The target is the putative catalytic core domain-containing protein of the NTP pyrophosphohydrolase MazG family.

Target sequence: MSDEHTGLWTAIDGLWHHLEADQPERPGREVLLLRMLKLSEEVGEVAEAVIGATGQNPRKGVTHTWEDVEAELCDVAITALVALRTLTPQAREVFAHHLTRVTARAQAVPRPRPDAPKPGSTP

Starting minibinder, the first incumbent: PSEELKATIREVQRAHREMKRLLRRLERSKEPLTDEVVREILESVETLRRLVAAVLRLMAEEQ

Co-folded model of the target and the binder:
């Protein structure tokens, strides 16, 4: 397990604890619903940022950078991990197990081969 | 962009603003989530999902 993954989950736990301390009496089922709403809102932020970065805003044209899109995608990921942590104290293990399964599925599905082996692309 | 794409983007922006307002209201409140509020949450999520999908479809068609 890399130090980066440990540091990530330490930060996610910290964020989760902060949020729980803010509303300690709210039932867990309701907290999860609010996490789902927040996650959906963050996906909306990604859509707004892409619309703005591509100049598709009907009133204003280009209003965002692609760095804004990157930041909103980070927010989606963080929000999803906090939501998982809300659901289970074993969020880190659940995520790691699921990532292993997804990686195994991706490696097991044959990709169309572009051509014969590419030995560093013949000059 | 087409008038249809522009109109749909405006709908996304409106739905997103309404979702943000709902989220802020609920984050400040300590009151239990009534059945009506739960329905409001679910409707807000489905509306934004549907509209974003429509924008993406229209953008792909209008390349």
């Amino acid at each position: 397990m890399s130090d980066e993954h440990t540091g990530l989950w330490t930060a996610i736990d910290g964020l989760w604890h902060h949020l729980e301390a803010d509303q300690p009496e709210r039932p867990g089922r309701e907290v999860l619903l609010l996490r789902m709403l927040k996650l959906s809102e963050e996906v909306g932020e990604v859509a707004e940022a892409v619309i703005g970065a591509t100049g598709q805003n009907p009133r204003k044209g280009v209003t965002h950078t692609w760095e804004d899109v990157e930041a909103e995608l980070c927010d989606v990921a963080i929000t999803a991990l906090v939501a998982l942590r809300t659901l289970t104290p074993q969020a880190r293990e659940v995520f790691a197990h699921h990532l292993t399964r997804v990686t195994a599925r991706a490696q097991a599905v044959p990709r169309p081969r572009p051509d014969a082996p590419k030995p560093g692309s013949t000059p | 962009p087409s008038e249809e794409l522009k109109a749909t983007i405006r709908e996304v922006q409106r739905a997103h603003r309404e979702m943000k307002r709902l989220l802020r209201r609920l984050e400040r409140s300590k009151e239990p989530l009534t059945d009506e509020v739960v329905r409001e949450i679910l409707e807000s999520v489905e509306t934004l999902r549907r509209l974003v999908a429509a924008v993406l479809r229209l953008m792909a068609e209008e390349q």

All structures and binding outcomes here are computed predictions, not laboratory measurements.

Problem: Sort the binder substitution I9M into one of three predicted bins: stronger binder, weaker binder, or no change.

Solution: Weaker binder, so Ile9 stays. From the binder's first helix, it rests against the target's Ile51, Gln56 and Pro58. Its branched shape may fit better than flexible methionine, but the candidate cannot be placed reliably enough to tell.

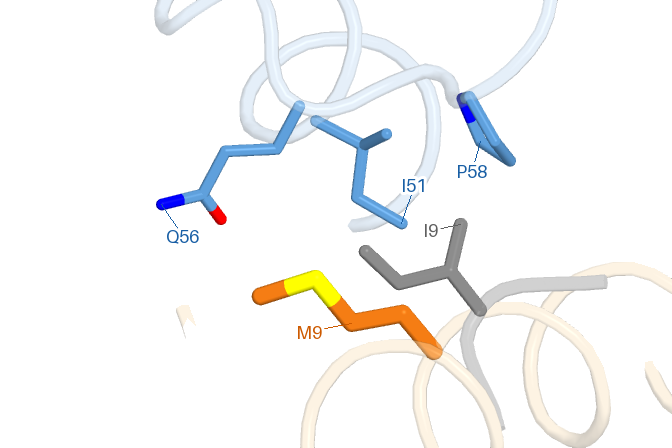
I9M beside target Ile51, Gln56 and Pro58, with the old side chain gray, the new one orange and target residues blue. In every panel, a dashed line is a polar contact in that particular model; the text counts only contacts that most of the models share.

Problem: Is the M59G candidate predicted to be a poorer binder than the incumbent?

Solution: No, an equivalent one, and the incumbent stands. Met59, on the second helix, only grazes target Gln56, so glycine probably has little contact to lose.

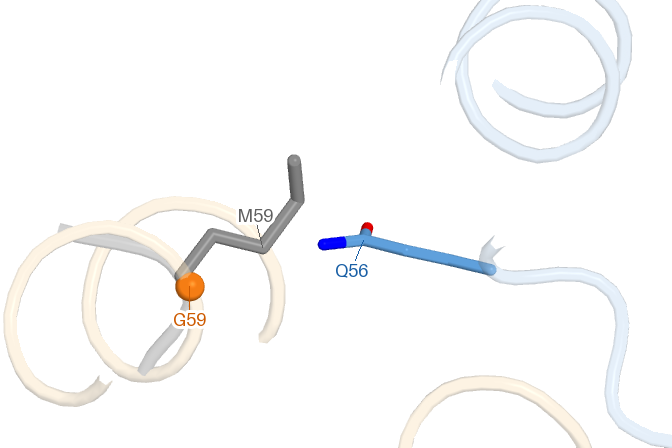
M59G beside target Gln56.

Problem: Tighter or looser predicted binding after M19Q?

Solution: Neither, really, so Met19 stays. In the first helix, it lies against target Leu37, Ser40 and Glu41. Glutamine still meets Leu37 and Ser40, and hydrogen bonds to Ser40 and the Glu41 backbone, perhaps offsetting the cost of burying a polar group.

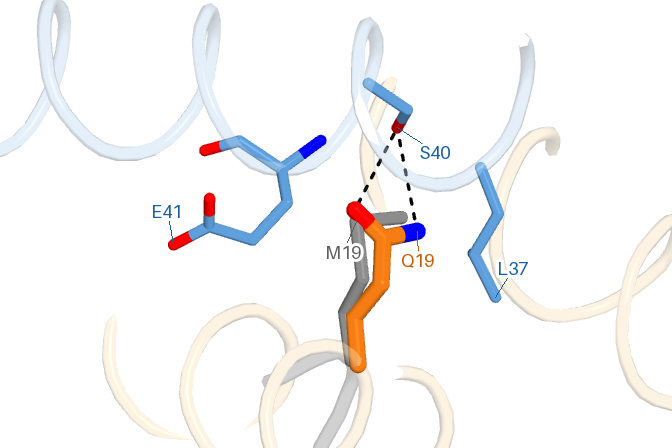
M19Q with target Leu37, Ser40 and Glu41.

Problem: Which prediction fits E27N: stronger binder, weaker binder, or no change?

Solution: No change, and Glu27 remains. Late in the first helix, either residue bonds to target Gln23 through its backbone, which may explain the tolerance. Binder Lys30 gains a salt bridge to target Asp22, while binder Ser29 loses its backbone bonds to target Gln23 and Arg26.

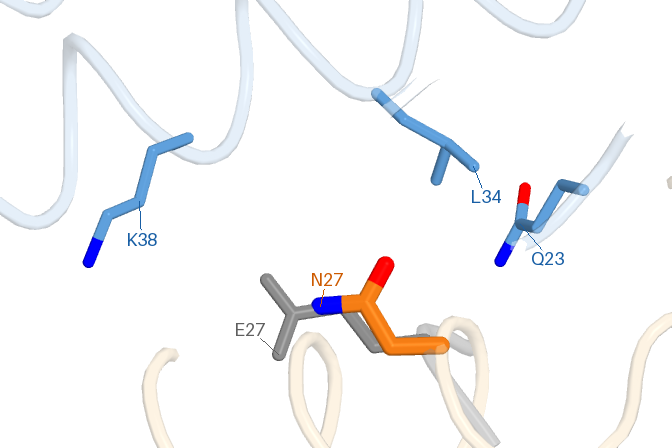
E27N near target Gln23, Leu34 and Lys38.

Problem: Is the L33F candidate expected to bind more poorly than the incumbent?

Solution: No, it is a better predicted binder and becomes the incumbent. Like leucine, this loop phenylalanine lies against the target's Glu30, Leu33 and Leu34, with a backbone bond to Glu30. The ring may cover that largely hydrophobic patch more fully. Binder Leu26 also gains a backbone bond to target Arg26, while binder Lys30 loses its bond to the target's Asp22 backbone.

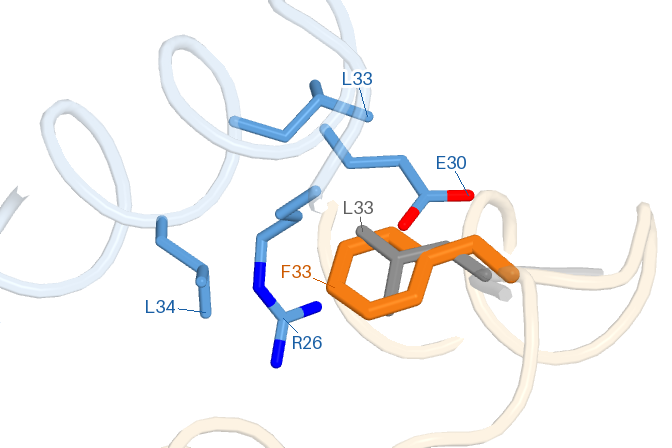
Binder L33F with target Arg26, Glu30, Leu33 and Leu34.

Problem: Tighter or looser modelled binding after E31K and L48N together?

Solution: Far looser, and both are dropped. Loop residue Glu31 only brushes target Glu30, as second-helix Leu48 does target Ser40 and Gly44. The candidate has no dependable placement, so contacts offer no explanation. Asparagine might destabilize the helix, but neither substitution can be blamed alone.

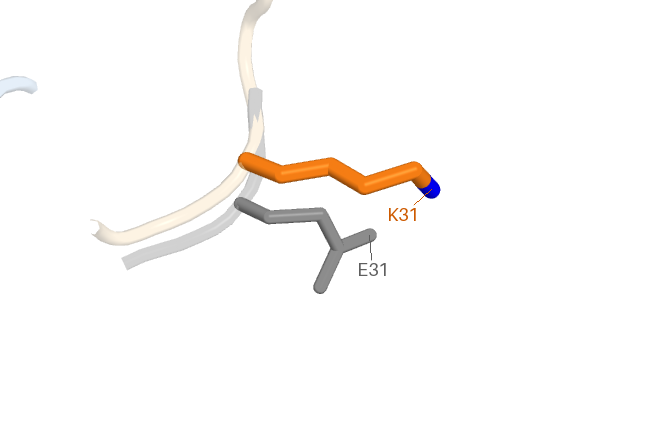
E31K, with no target residue close enough to draw.

Problem: Classify L23Y by its predicted effect: stronger binder, weaker binder, or no change.

Solution: No change, so Leu23 stays. This first-helix leucine meets target Leu37, Lys38 and Glu41. Tyrosine exchanges the Glu41 contact for Leu34, apparently an even trade.

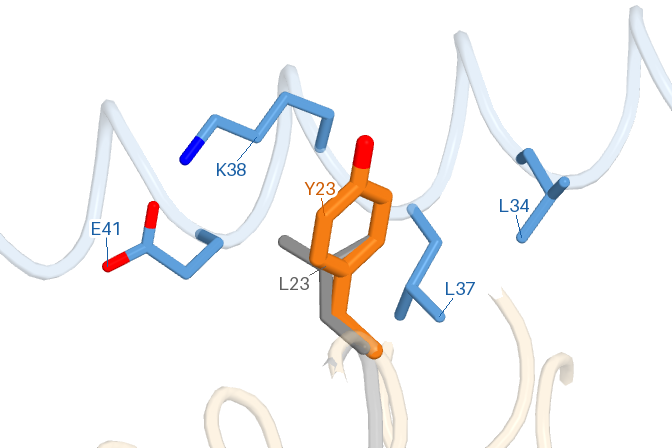
L23Y among target Leu34, Leu37, Lys38 and Glu41.

Problem: Does R10Y make a poorer predicted binder than the incumbent?

Solution: No, an equivalent one, and it is not kept. First-helix Arg10 touches Pro58 in a target loop. Tyrosine also reaches target Arg59, without evident benefit.

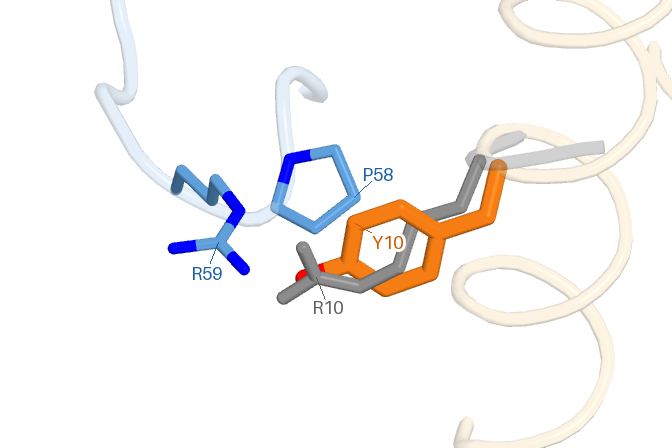
R10Y beside target Pro58 and Arg59.

Problem: Should we expect tighter or looser binding after I41Q?

Solution: Looser, so Ile41 remains. Both side chains reach target Leu37 from the second helix, but a polar amide probably suits that leucine poorly. Other contacts lapse too: binder Ile9 with target Gln56, binder Met19 with target Leu37, and a hydrogen bond from binder His16 to target Glu41.

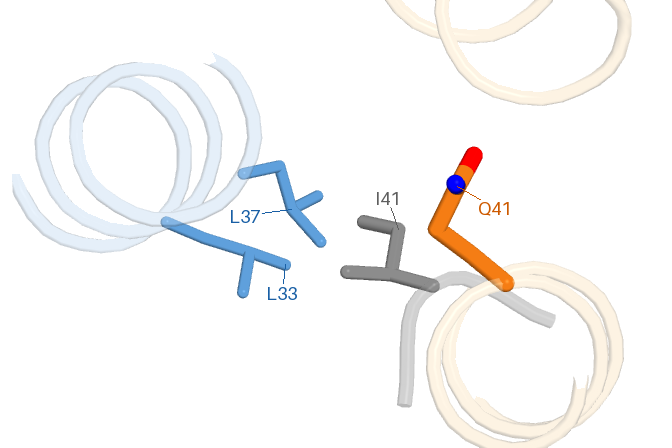
I41Q facing target Leu33 and Leu37.

Problem: Sort V45I by prediction: stronger binder, weaker binder, or no change.

Solution: Stronger binder, and the new incumbent. Second-helix Val45 contacts target Ser40, whereas isoleucine also reaches Met36 and Leu37. Its extra carbon plausibly fills a hydrophobic gap.

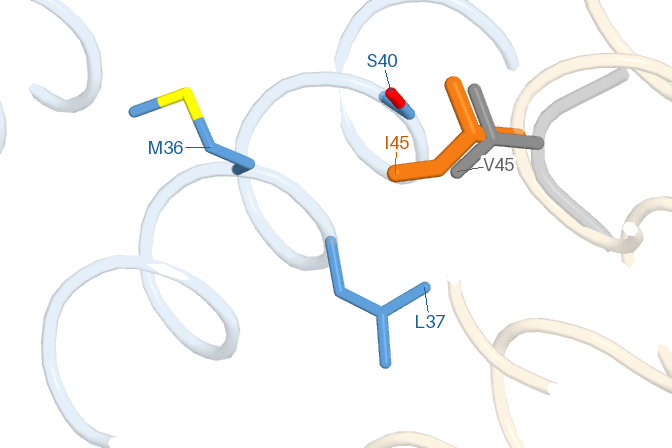
V45I with target Met36, Leu37 and Ser40.

Problem: Is the I41V candidate modelled as a poorer binder than the incumbent?

Solution: No, an equivalent one, so Ile41 stays. Valine keeps the contact with target Leu37 and adds target Leu33. Set beside I41Q, this suggests that hydrophobic character matters more here than exact size.

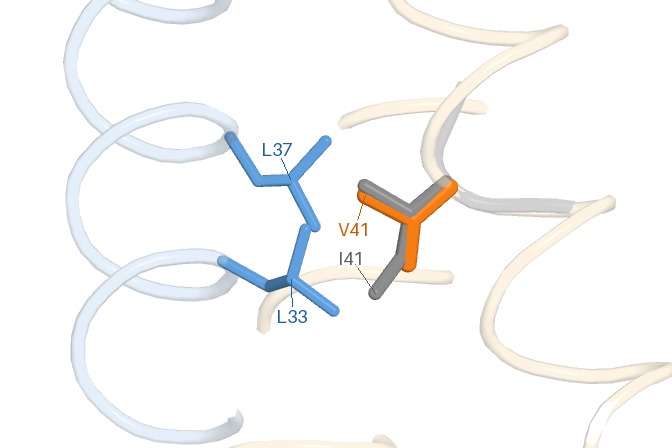
I41V facing target Leu33 and Leu37.

Problem: Tighter or looser computed binding after V12F?

Solution: Much tighter, and the candidate takes over. First-helix Val12 has no consistent target contact, but phenylalanine spans target Gly44, Ala47, Glu48 and Ile51. The small glycine and alanine probably leave a hollow that a ring can fill. Target Glu48 also switches its hydrogen bond from binder His16 to binder Gln13.

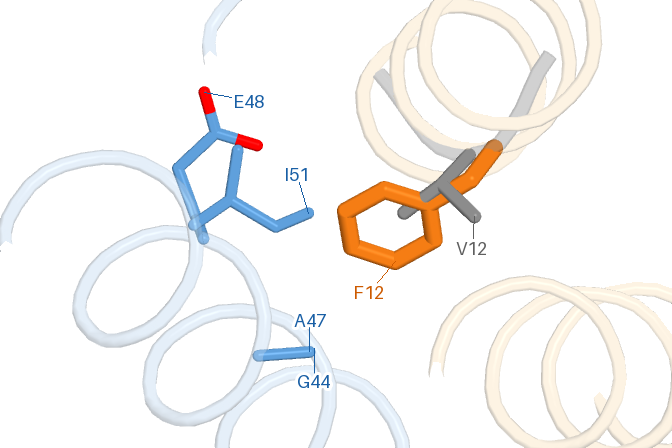
V12F with target Gly44, Ala47, Glu48 and Ile51.

Problem: Where does F12A with L23S fall in the predictions: stronger binder, weaker binder, or no change?

Solution: A much weaker binder, so neither is kept. Ala12 loses the ring's contacts, and binder Gln13 releases target Glu48. Ser23 still touches target Leu37 and hydrogen bonds to Glu41, but leaves Lys38. Given V12F, losing the ring probably matters, though serine's share is unknown.

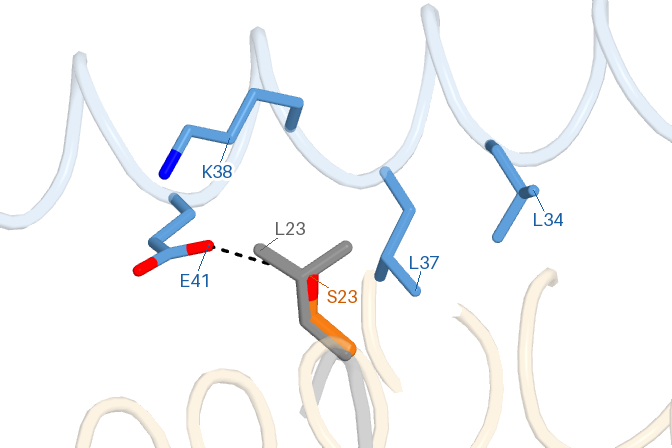
L23S among target Leu34, Leu37, Lys38 and Glu41.

Problem: Is the candidate with K6S and L56F a poorer predicted binder than the incumbent?

Solution: No, a better one, and both substitutions carry forward. First-helix Ser6 touches target Pro58, as lysine does. On the second helix, Leu56 lacks a lasting target contact, while phenylalanine reaches target Ala47 and Val50. That hydrophobic contact is a plausible contributor, but neither substitution is tested alone.

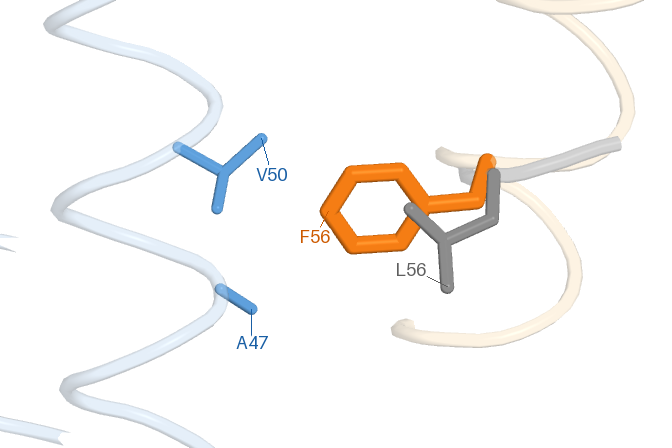
L56F beside target Ala47 and Val50.

Problem: Is binding predicted to tighten or loosen after I9Q?

Solution: To loosen, so Ile9 stays. Glutamine holds on to target Ile51 but loses Gln56 and Pro58. Binder Ser6 also leaves Pro58, and binder Gln13 loses its bond to target Glu48. Isoleucine may help seat this end of the helix against the target loop.

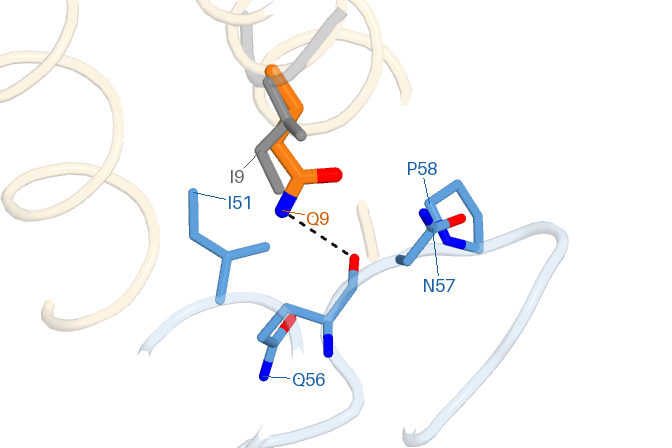
I9Q near target Ile51, Gln56, Asn57 and Pro58.

Problem: Assign L5Q with L22F to a predicted bin: stronger binder, weaker binder, or no change.

Solution: Weaker binder, and both first-helix substitutions are discarded. Gln5 hydrogen bonds to target Gln56, which leucine only skims, and Phe22 meets target Leu37 as Leu22 does. Binder Leu26 gains a backbone bond to target Arg26, and binder Ile41 reaches target Leu33. These contacts do not explain the decline.

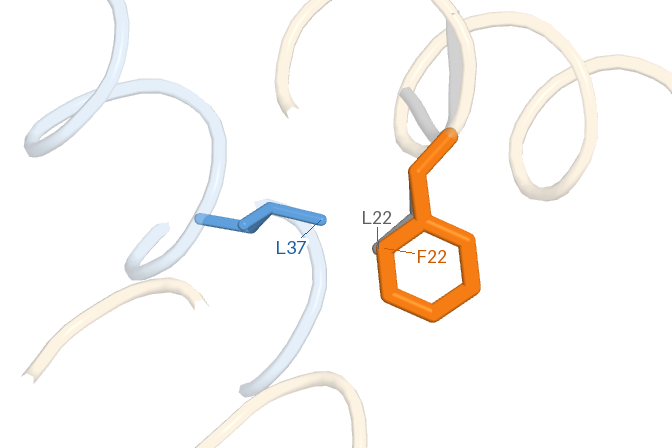
L22F beside target Leu37.

Problem: Do H16F and M19Q together give a poorer modelled binder than the incumbent?

Solution: No, an equivalent one, so the incumbent stands. First-helix His16 hydrogen bonds to target Glu41 and touches Gly44 and Glu45. Phenylalanine gives up the bonding but lies against these residues and Glu48. Gln19 again bonds to target Ser40 and the Glu41 backbone. Binder Lys20 moves its salt bridge from target Glu45 to Glu48, which loses its bond to binder Gln13. Gains and losses may cancel.

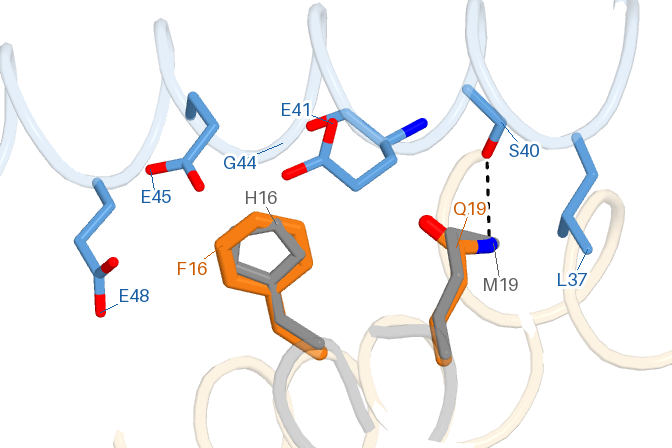
H16F and M19Q with target Leu37, Ser40, Glu41, Gly44, Glu45 and Glu48.

Problem: Tighter or looser predicted binding after I9N?

Solution: Far looser, and Ile9 remains. Asparagine retains only target Ile51, and binder Ser6 again loses target Pro58. Since methionine and glutamine also fare worse, this site seems to favor isoleucine's shape as well as its hydrophobicity.

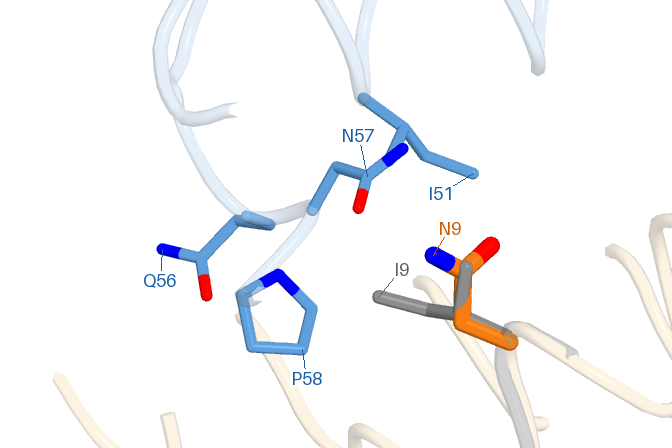
I9N near target Ile51, Gln56, Asn57 and Pro58.

Problem: Choose the computed outcome of K30R: stronger binder, weaker binder, or no change.

Solution: No change, so Lys30 stays. This loop lysine hardly reaches target Arg26, while arginine bonds to the target's Asp22 backbone and touches Gln23. Binder Leu26 and Ile41 gain contacts with target Arg26 and Leu33, respectively, but binder Arg10 nears target Arg59, a possibly offsetting repulsion.

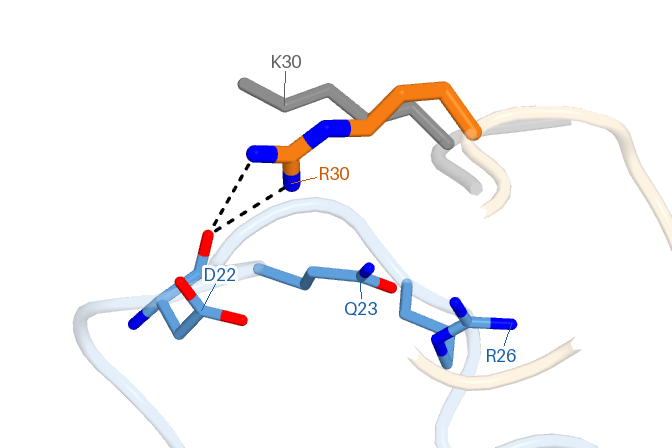
K30R near target Asp22, Gln23 and Arg26.

The best design overall carries K6S, V12F, L33F, V45I and L56F. Its interface is confidently modelled, and it is predicted to bind far better than the start.

Final sequence: PSEELSATIREFQRAHREMKRLLRRLERSKEPFTDEVVREILESIETLRRLVAAVFRLMAEEQ

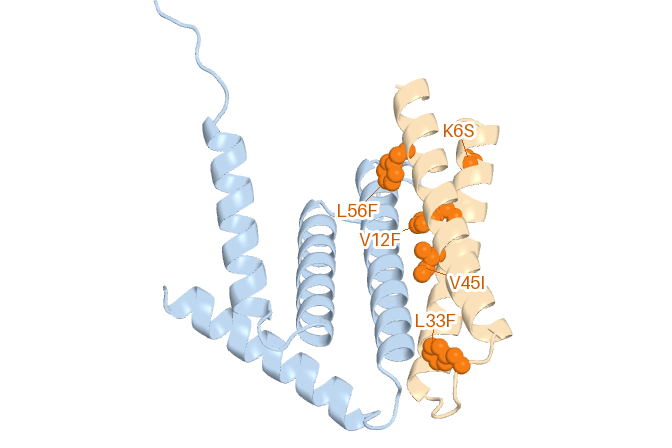
The final complex, with the target pale blue, the binder pale orange and side chains that differ from the start as orange spheres.

Against this target, the predictions favor hydrophobic coverage of the helical surface from its Leu33 to its Ile51. On the binder, that means phenylalanine at 12 over target Gly44 and Ala47, phenylalanine at 33 against target Leu33 and Leu34, isoleucine at 45 beside target Met36 and Leu37, and isoleucine at 9 by target Ile51 and Pro58. Binder position 41 accepts isoleucine or valine, and Phe56 is favored in company with Ser6.

Binder positions 10, 16, 19, 23, 27, 30 and 59 each tolerate an alternative, and added hydrogen bonds do not reliably help. The predictions argue against replacing binder Ile9, making position 41 polar or shrinking Phe12, and against the pairs E31K with L48N and L5Q with L22F.